# Pairing with a strand beside an acidic patch: a minibinder for a DUF1491 protein

The site posed two chemical problems at once. An exposed strand offered backbone hydrogen bonds amid largely nonpolar side chains, while a cluster of carboxylates lay alongside, costly to bury without partners. The target was a DUF1491 domain-containing protein from Alphaproteobacteria, and the binder had 69 residues.

Target sequence: MGLVRLKSELRVQAWLRRANGLGLMTAVVRKGEAESGTVILKINRHGAGCEVFSPVADPNGASVWMSAFPNGAVKEPEADAYLQRQAKYDPDLWVLEIEDPKGLFALEEPILKG

Starting binder: DRLERDPARGRYVAELFSPETNEYAYLELNLPPGTSKAAARAFARRMARKVPPALQPEELRYALELLDQ

Backbone model:
């Protein structure tokens, strides 16, 4: 019996569905490689700025998030510049945006310092 | 260029390519039930502004504004 592996596209769909269930508008601004593409998540809090997270595996294989801006949310142009740089060097990258001005969307997995 | 609209799911997809500049953009919007037309239009405009100009972001904005029809 083989293990069922979650494709990146299924993980993307699950995050989008959860955010929409909270009433949040979302976008996919870069469609990546469906099976194993890296996924980066931008959470736009409007006046409170933007946070950017990547899912990574810790050494024990658990899913965690890494923050691109460990010192706090940044203005949207800075977040977008970071994402454009990542996309330039990773053709398989998915980029998701969640519009969350009220802070309703929670990352349910731990965030590494960073 | 490709445009897909599924209003029952609140899902709208545009895919743009310029052979002259070899530039590509994909934009999928997912609007929860009850999203106002004003909020949807504002969101579409913000996202269209980020599309490279060679991909004619006004066509994307126009296509998404058909949500108001």
């Amino acid at each position: 019996m083989g293990l069922v592996r979650l494709k990146s596209e299924l993980r993307v769909q699950a995050w989008l569905r959860r955010a929409n269930g909270l009433g949040l508008m979302t976008a996919v601004v870069r469609k990546g490689e469906a099976e194993s593409g890296t996924v980066i998540l931008k959470i736009n809090r409007h006046g409170a700025g933007c946070e950017v997270f990547s899912p990574v595996a810790d050494p024990n294989g658990a899913s965690v998030w890494m923050s691109a801006f460990p010192n706090g949310a940044v203005k949207e142009p800075e977040a977008d510049a970071y994402l454009q740089r990542q996309a330039k060097y990773d053709p398989d990258l998915w980029v998701l945006e969640i519009e969350d001005p009220k802070g309703l969307f929670a990352l349910e997995e731990p965030i590494l310092k960073g | 260029d490709r445009l897909e609209r599924d209003p029952a799911r609140g899902r709208y997809v545009a895919e743009l390519f310029s052979p002259e500049t070899n530039e590509y953009a994909y934009l999928e919007l997912n609007l929860p039930p009850g999203t106002s037309k004003a909020a949807a239009r504002a969101f579409a405009r913000r996202m269209a502004r980020k599309v490279p100009p060679a991909l004619q972001p006004e066509e994307l904005r126009y296509a998404l504004e058909l949500l108001d029809q």

All structures and effects on binding described here came from computation rather than experiment.

In the starting model, the binder's third strand ran along target Thr26 to Val29, and the following loop rested against target Met25. The binder's first helix faced the acidic patch of target Glu76, Asp80, Glu97 and Glu99. Each round made substitutions in the best binder so far, called the reference.

## Round 1

Glu28Met + Leu29Trp appeared to compromise predicted binding severely. On the binder's third strand, Met28 kept the backbone hydrogen bond to target Val28 and added packing on target Leu16, while Trp29 pressed on target Ala27, which leucine had only grazed. However, binder Asn30 lost its backbone hydrogen bonds to target Asn20 and Thr26, and binder Met47 left target Glu97. The new packing may have pried apart the strand pairing.

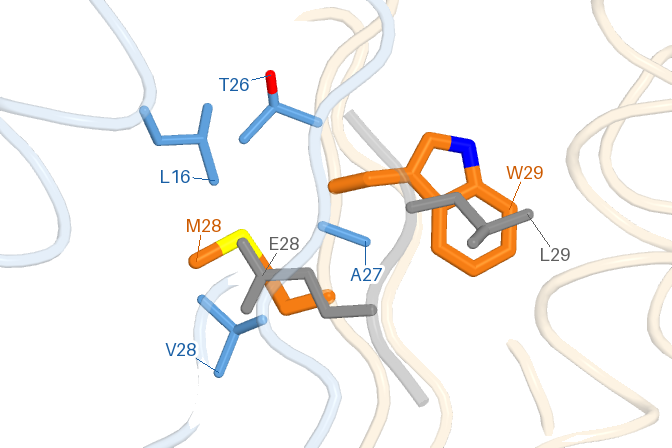
Glu28Met + Leu29Trp near target Leu16, Thr26, Ala27 and Val28, with old side chains gray, new ones orange and target residues blue. Here and below, any dashes link polar atoms that lie close in one sampled model; the text follows the consensus of the predictions, so the two can differ.

## Round 2

Leu16Ala + Pro57Ala + Ala63Met retained roughly the reference's predicted affinity. These positions, on the binder's second strand and second helix, made no lasting target contact before or after. Binder Met47 and Lys50 gained packing on target Ala27 and Glu97, respectively, without evident benefit. The starting design remained the reference.

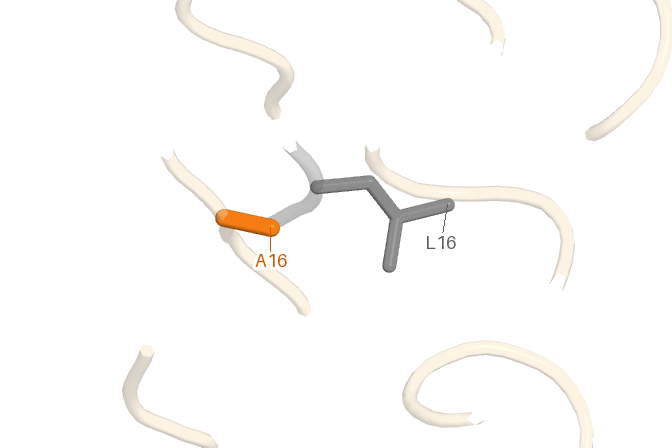
Leu16Ala, with no target residue close enough to draw.

## Round 3

With Glu28Asn + Phe43Trp, the binder's modelled hold loosened drastically, and no reliable pose emerged. Binder Glu28 had paired with target Val28, while Phe43, on the first helix, had lain across target Met25, Thr26, Ala27 and Glu99. An indole might have overfilled that space, and asparagine is a poor strand former; either could have been responsible.

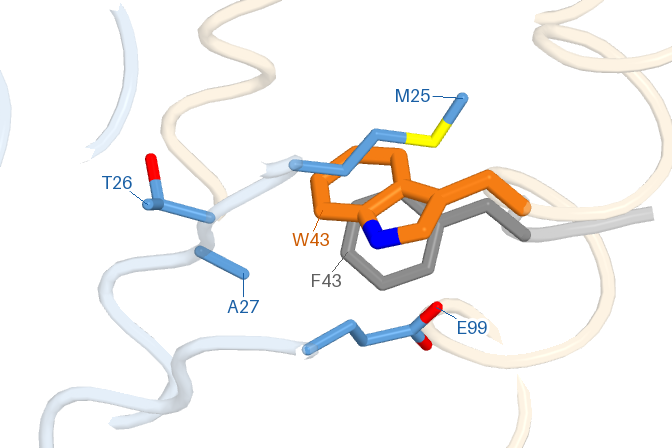
Phe43Trp beside target Met25, Thr26, Ala27 and Glu99.

## Round 4

For Tyr26Ile + Glu28Met + Leu31Lys, predicted affinity fell steeply, leaving the binder's placement uncertain. Binder Tyr26 had covered target Val28 and Lys31, and binder Leu31 had touched target Met25. Removing a ring at one end of the strand and adding charge at the other plausibly weakened both nonpolar contacts, although Met28 could also have contributed.

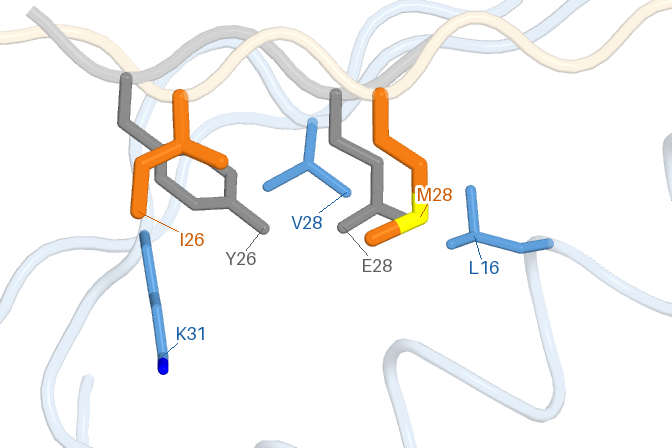
Glu28Met + Tyr26Ile near target Leu16, Val28 and Lys31.

## Round 5

Binding after Tyr26Gln + Leu29Lys + Pro32Lys was predicted to be far worse than the reference's, with no trustworthy complex. Binder Pro32 had nestled in the loop against target Asn20, Gly23, Leu24 and Met25. Flexible polar side chains were probably poor replacements for that compact ring and for the aromatic face of Tyr26.

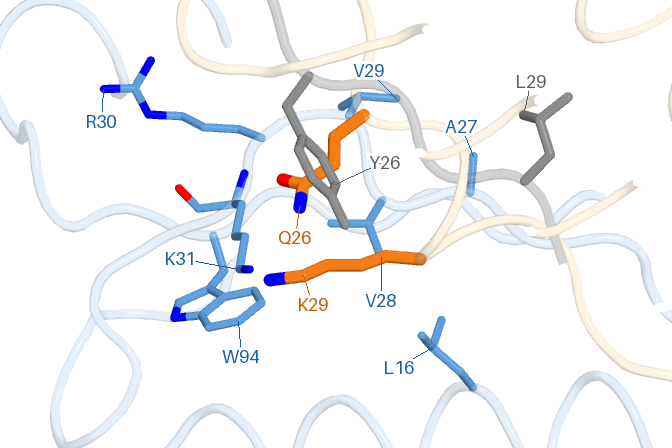
Tyr26Gln + Leu29Lys, overlaid on the reference pose, near target Ala27, Val28, Val29 and Lys31.

## Round 6

The Leu27Glu + Pro32Arg variant was expected to bind much less tightly than the reference, and it could not be placed convincingly. Binder Leu27 had rested on target Val29, and binder Pro32 against target Met25 and its neighbours. Both substitutions put charge at nonpolar contacts, where shedding water would likely have gone unrewarded.

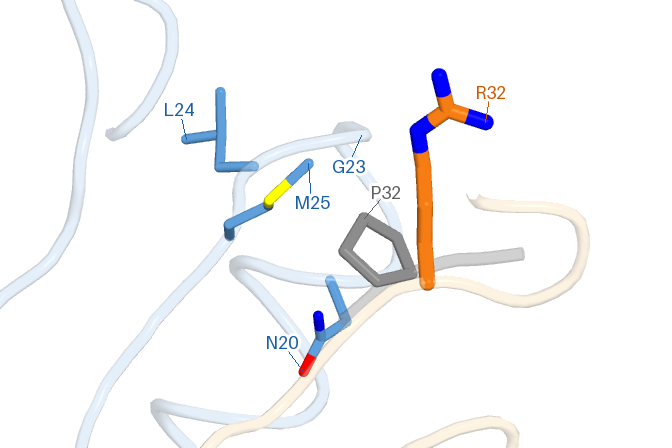
Pro32Arg beside target Asn20, Gly23, Leu24 and Met25.

## Round 7

Leu29Thr + Arg46Lys appeared to weaken predicted binding. Binder Thr29, like leucine, only brushed target Thr26 and Ala27. On the first helix, Lys46 kept arginine's salt bridge to target Glu99 and added one to target Glu76, while binder Met47 gained packing on target Ala27. These contacts did not explain the decline; threonine may have supported the binder's own fold less well.

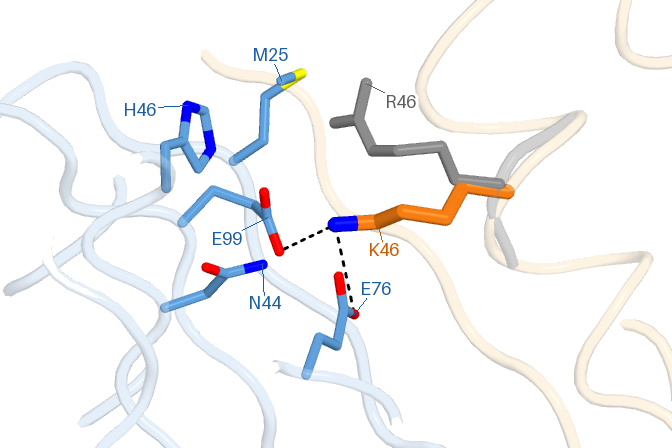
Arg46Lys among target Met25, Asn44, His46, Glu76 and Glu99.

## Round 8

Predicted affinity diminished sharply with Tyr26Pro + Leu31Tyr + Phe43Ser, and no dependable pose was found. Proline lacks an amide hydrogen and could have distorted the binder's pairing strand. Serine gave up the ring that had covered target Met25 to Ala27, while tyrosine added bulk beside target Met25. Their separate effects could not be resolved.

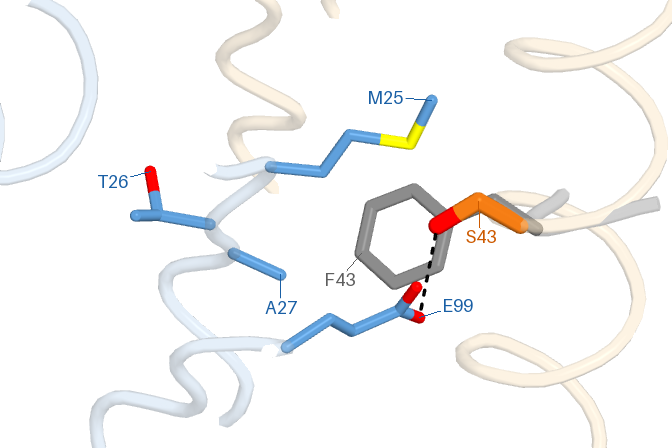
Phe43Ser beside target Met25, Thr26, Ala27 and Glu99.

## Round 9

With Asp1Met + Arg46Tyr + Tyr62Leu, the modelled hold on the target tightened. Binder Tyr46 exchanged the salt bridge to target Glu99 for hydrogen bonds to target Asn44 and Glu76, also packing on the latter. Binder Leu27 and Thr35 lost their contacts with target Val29 and Met25, respectively.

A phenol could plausibly satisfy this polar patch without a charge. Yet the substitutions at binder positions 1 and 62, neither in steady target contact, might have helped indirectly. All three were carried forward in the new reference.

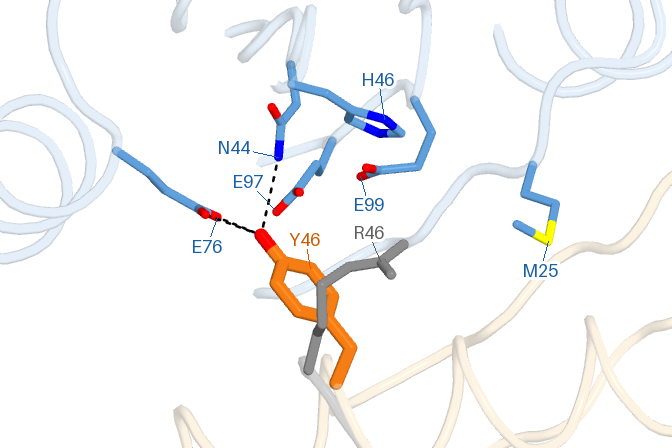
Arg46Tyr near target Asn44, Glu76, Glu97 and Glu99.

## Round 10

For Leu31Phe + Lys50Arg, computed affinity fell below the reference's. Binder Phe31 still packed on target Met25. Binder Lys50, on the first helix, had formed salt bridges with target Glu76, Asp80 and Glu97 despite the nearby positive charge of target Lys42; arginine kept only Glu76. Lysine's compact ammonium group may have fitted the cluster better, although Phe31 could have shared the cost.

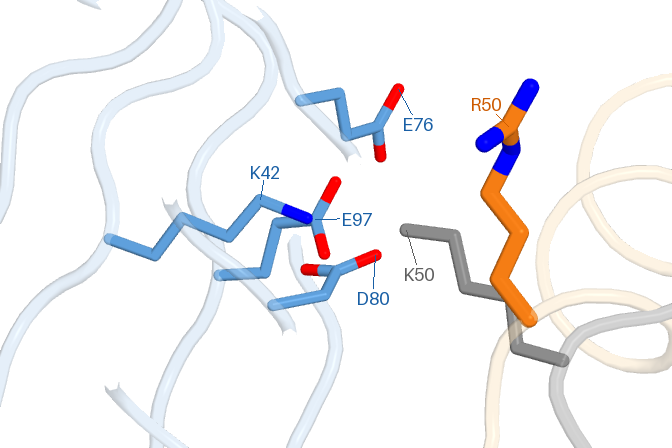
Lys50Arg among target Lys42, Glu76, Asp80 and Glu97.

## Round 11

Binding after Glu28Thr + Leu31Pro + Phe43Ile was predicted to be much poorer, and the binding mode was left undefined. Proline might have bent the binder's strand just after Asn30, which paired with target Thr26. Isoleucine also removed the flat surface that binder Phe43 had presented to target Met25, Thr26 and Glu99. The part played by Thr28, opposite target Val28, was unclear.

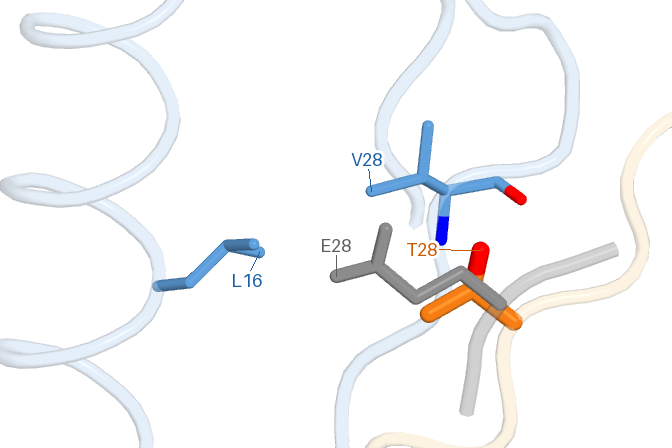
Glu28Thr, overlaid on the reference pose, near target Leu16 and Val28.

## Round 12

The Pro32Leu + Phe43Tyr + Tyr46Met variant was expected to bind far more weakly, and yielded no credible pose. Methionine could not reproduce binder Tyr46's hydrogen bonds to target Asn44 and Glu76. The other substitutions altered both rings beside target Met25, perhaps freeing the binder's loop and forcing a hydroxyl into a snug space.

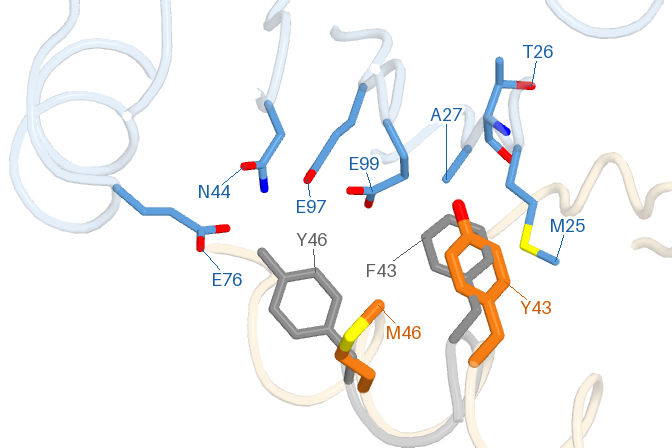
Phe43Tyr + Tyr46Met near target Met25, Asn44, Glu76 and Glu99.

## Round 13

Phe17Arg + Leu31Phe appeared to impair predicted binding badly. Binder Phe31 again packed on target Met25, and binder Thr35 regained contact there, so the interface offered no explanation. Position 17, on the binder's second strand, had no steady target contact with either side chain. Since Leu31Phe had accompanied a smaller loss in round 10, arginine may have unsettled the fold.

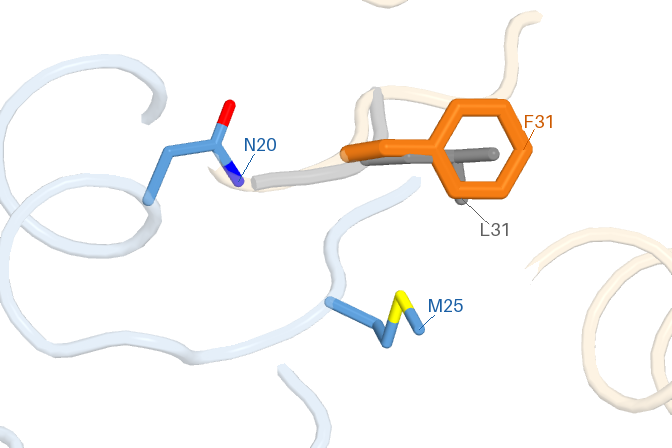
Leu31Phe beside target Asn20 and Met25.

## Round 14

Predicted affinity improved over the reference with Tyr46Arg + Glu59Met. Binder Arg46 restored the salt bridge to target Glu99 in place of tyrosine's hydrogen bonds. Binder Leu27 and Lys50 both gained packing on target Val29, though Lys50 lost its bridge to target Glu97. Met59, on the binder's second helix, made no steady target contact, nor had the glutamate.

This variant became the reference. Because position 46 had now changed in both directions during an improvement, the accompanying substitutions probably mattered.

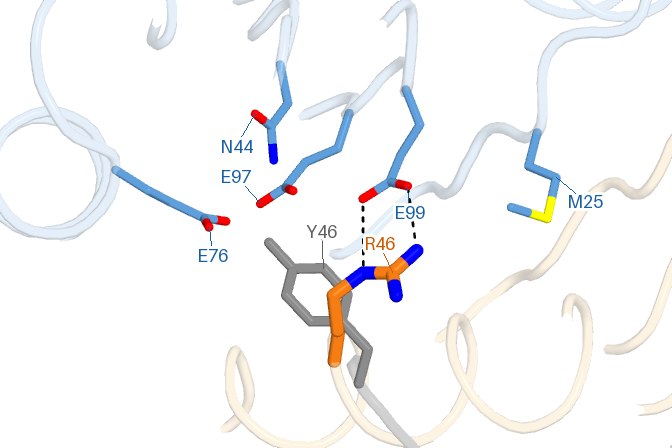
Tyr46Arg near target Asn44, Glu76, Glu97 and Glu99.

## Round 15

With Leu27Glu + Arg46His + Lys50Pro, the predicted hold loosened greatly. Binder Pro50 lost lysine's contacts, including salt bridges to target Glu76 and Asp80, and His46 traded the bridge to target Glu99 for a hydrogen bond to target Glu76.

The strand also seemed to slip: binder Glu27 left target Val29 for backbone pairing with target Val28 and packing on target Lys31, while binder Tyr26 lost both those partners. New contacts from binder Leu29 and Asn30 evidently did not compensate, and binder Arg49 came near the like-charged target Lys42.

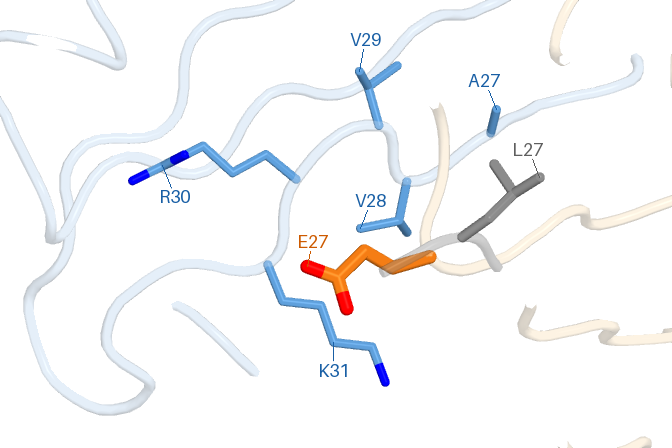
Leu27Glu alongside target Ala27 to Lys31.

## Round 16

For Gly34Ser + Leu60Gly, computed affinity stayed about level. Neither position, in the binder's loop and second helix respectively, held a target contact before or after. Binder Thr35 regained packing on target Met25 to no apparent advantage, and the substitutions were not kept.

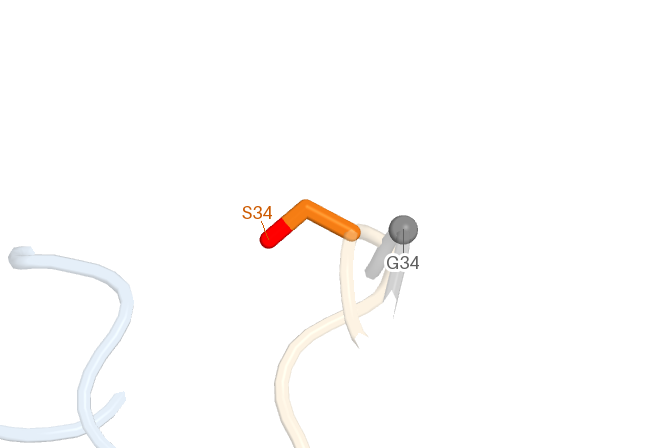
Gly34Ser, with no target residue near enough to draw.

## The resulting binder

The best design came from round 14 and carried Asp1Met + Glu59Met + Tyr62Leu relative to the start.

Final binder: MRLERDPARGRYVAELFSPETNEYAYLELNLPPGTSKAAARAFARRMARKVPPALQPEMLRLALELLDQ

It had a confidently modelled interface and was predicted to bind far better than the starting design. None of its three substitutions made steady target contact, so they may have acted through the binder's fold, and none was tested alone.

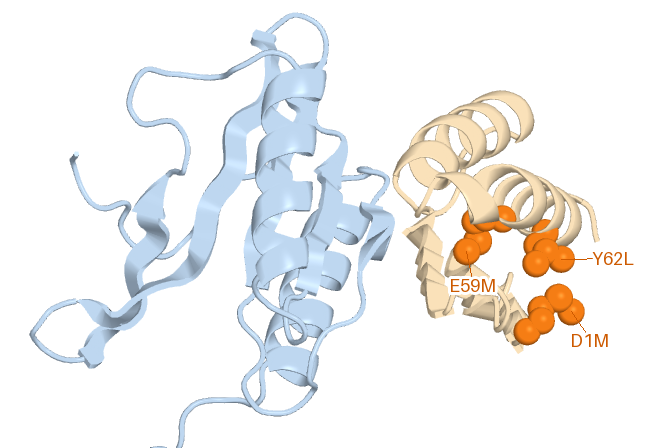
The final complex, with the target pale blue, the binder pale orange and side chains differing from the start as orange spheres.

## What this target wanted

The predictions favored an intact strand pairing, with the backbones of binder Glu28 and Asn30 bonded to target Val28 and Thr26. Around it they favored an aromatic ring at binder position 26 over target Val28 and Lys31, leucine at 27 against target Val29, and binder Leu31, Pro32 and Phe43 gathered around target Met25, with binder Met47 on target Ala27.

At the acidic patch, they favored lysine at binder position 50, bridging target Glu76 and Asp80, and a long hydrogen-bond donor at 46: arginine reaching target Glu99, or tyrosine reaching target Asn44 and Glu76.

Because substitutions always came in groups, the warnings applied to combinations. The predictions disfavored those that put charge on nonpolar contacts, introduced proline into the pairing strand or at binder position 50, or replaced binder Tyr26, Leu29, Pro32 or Phe43. Extra contacts alone did not ensure better predicted binding.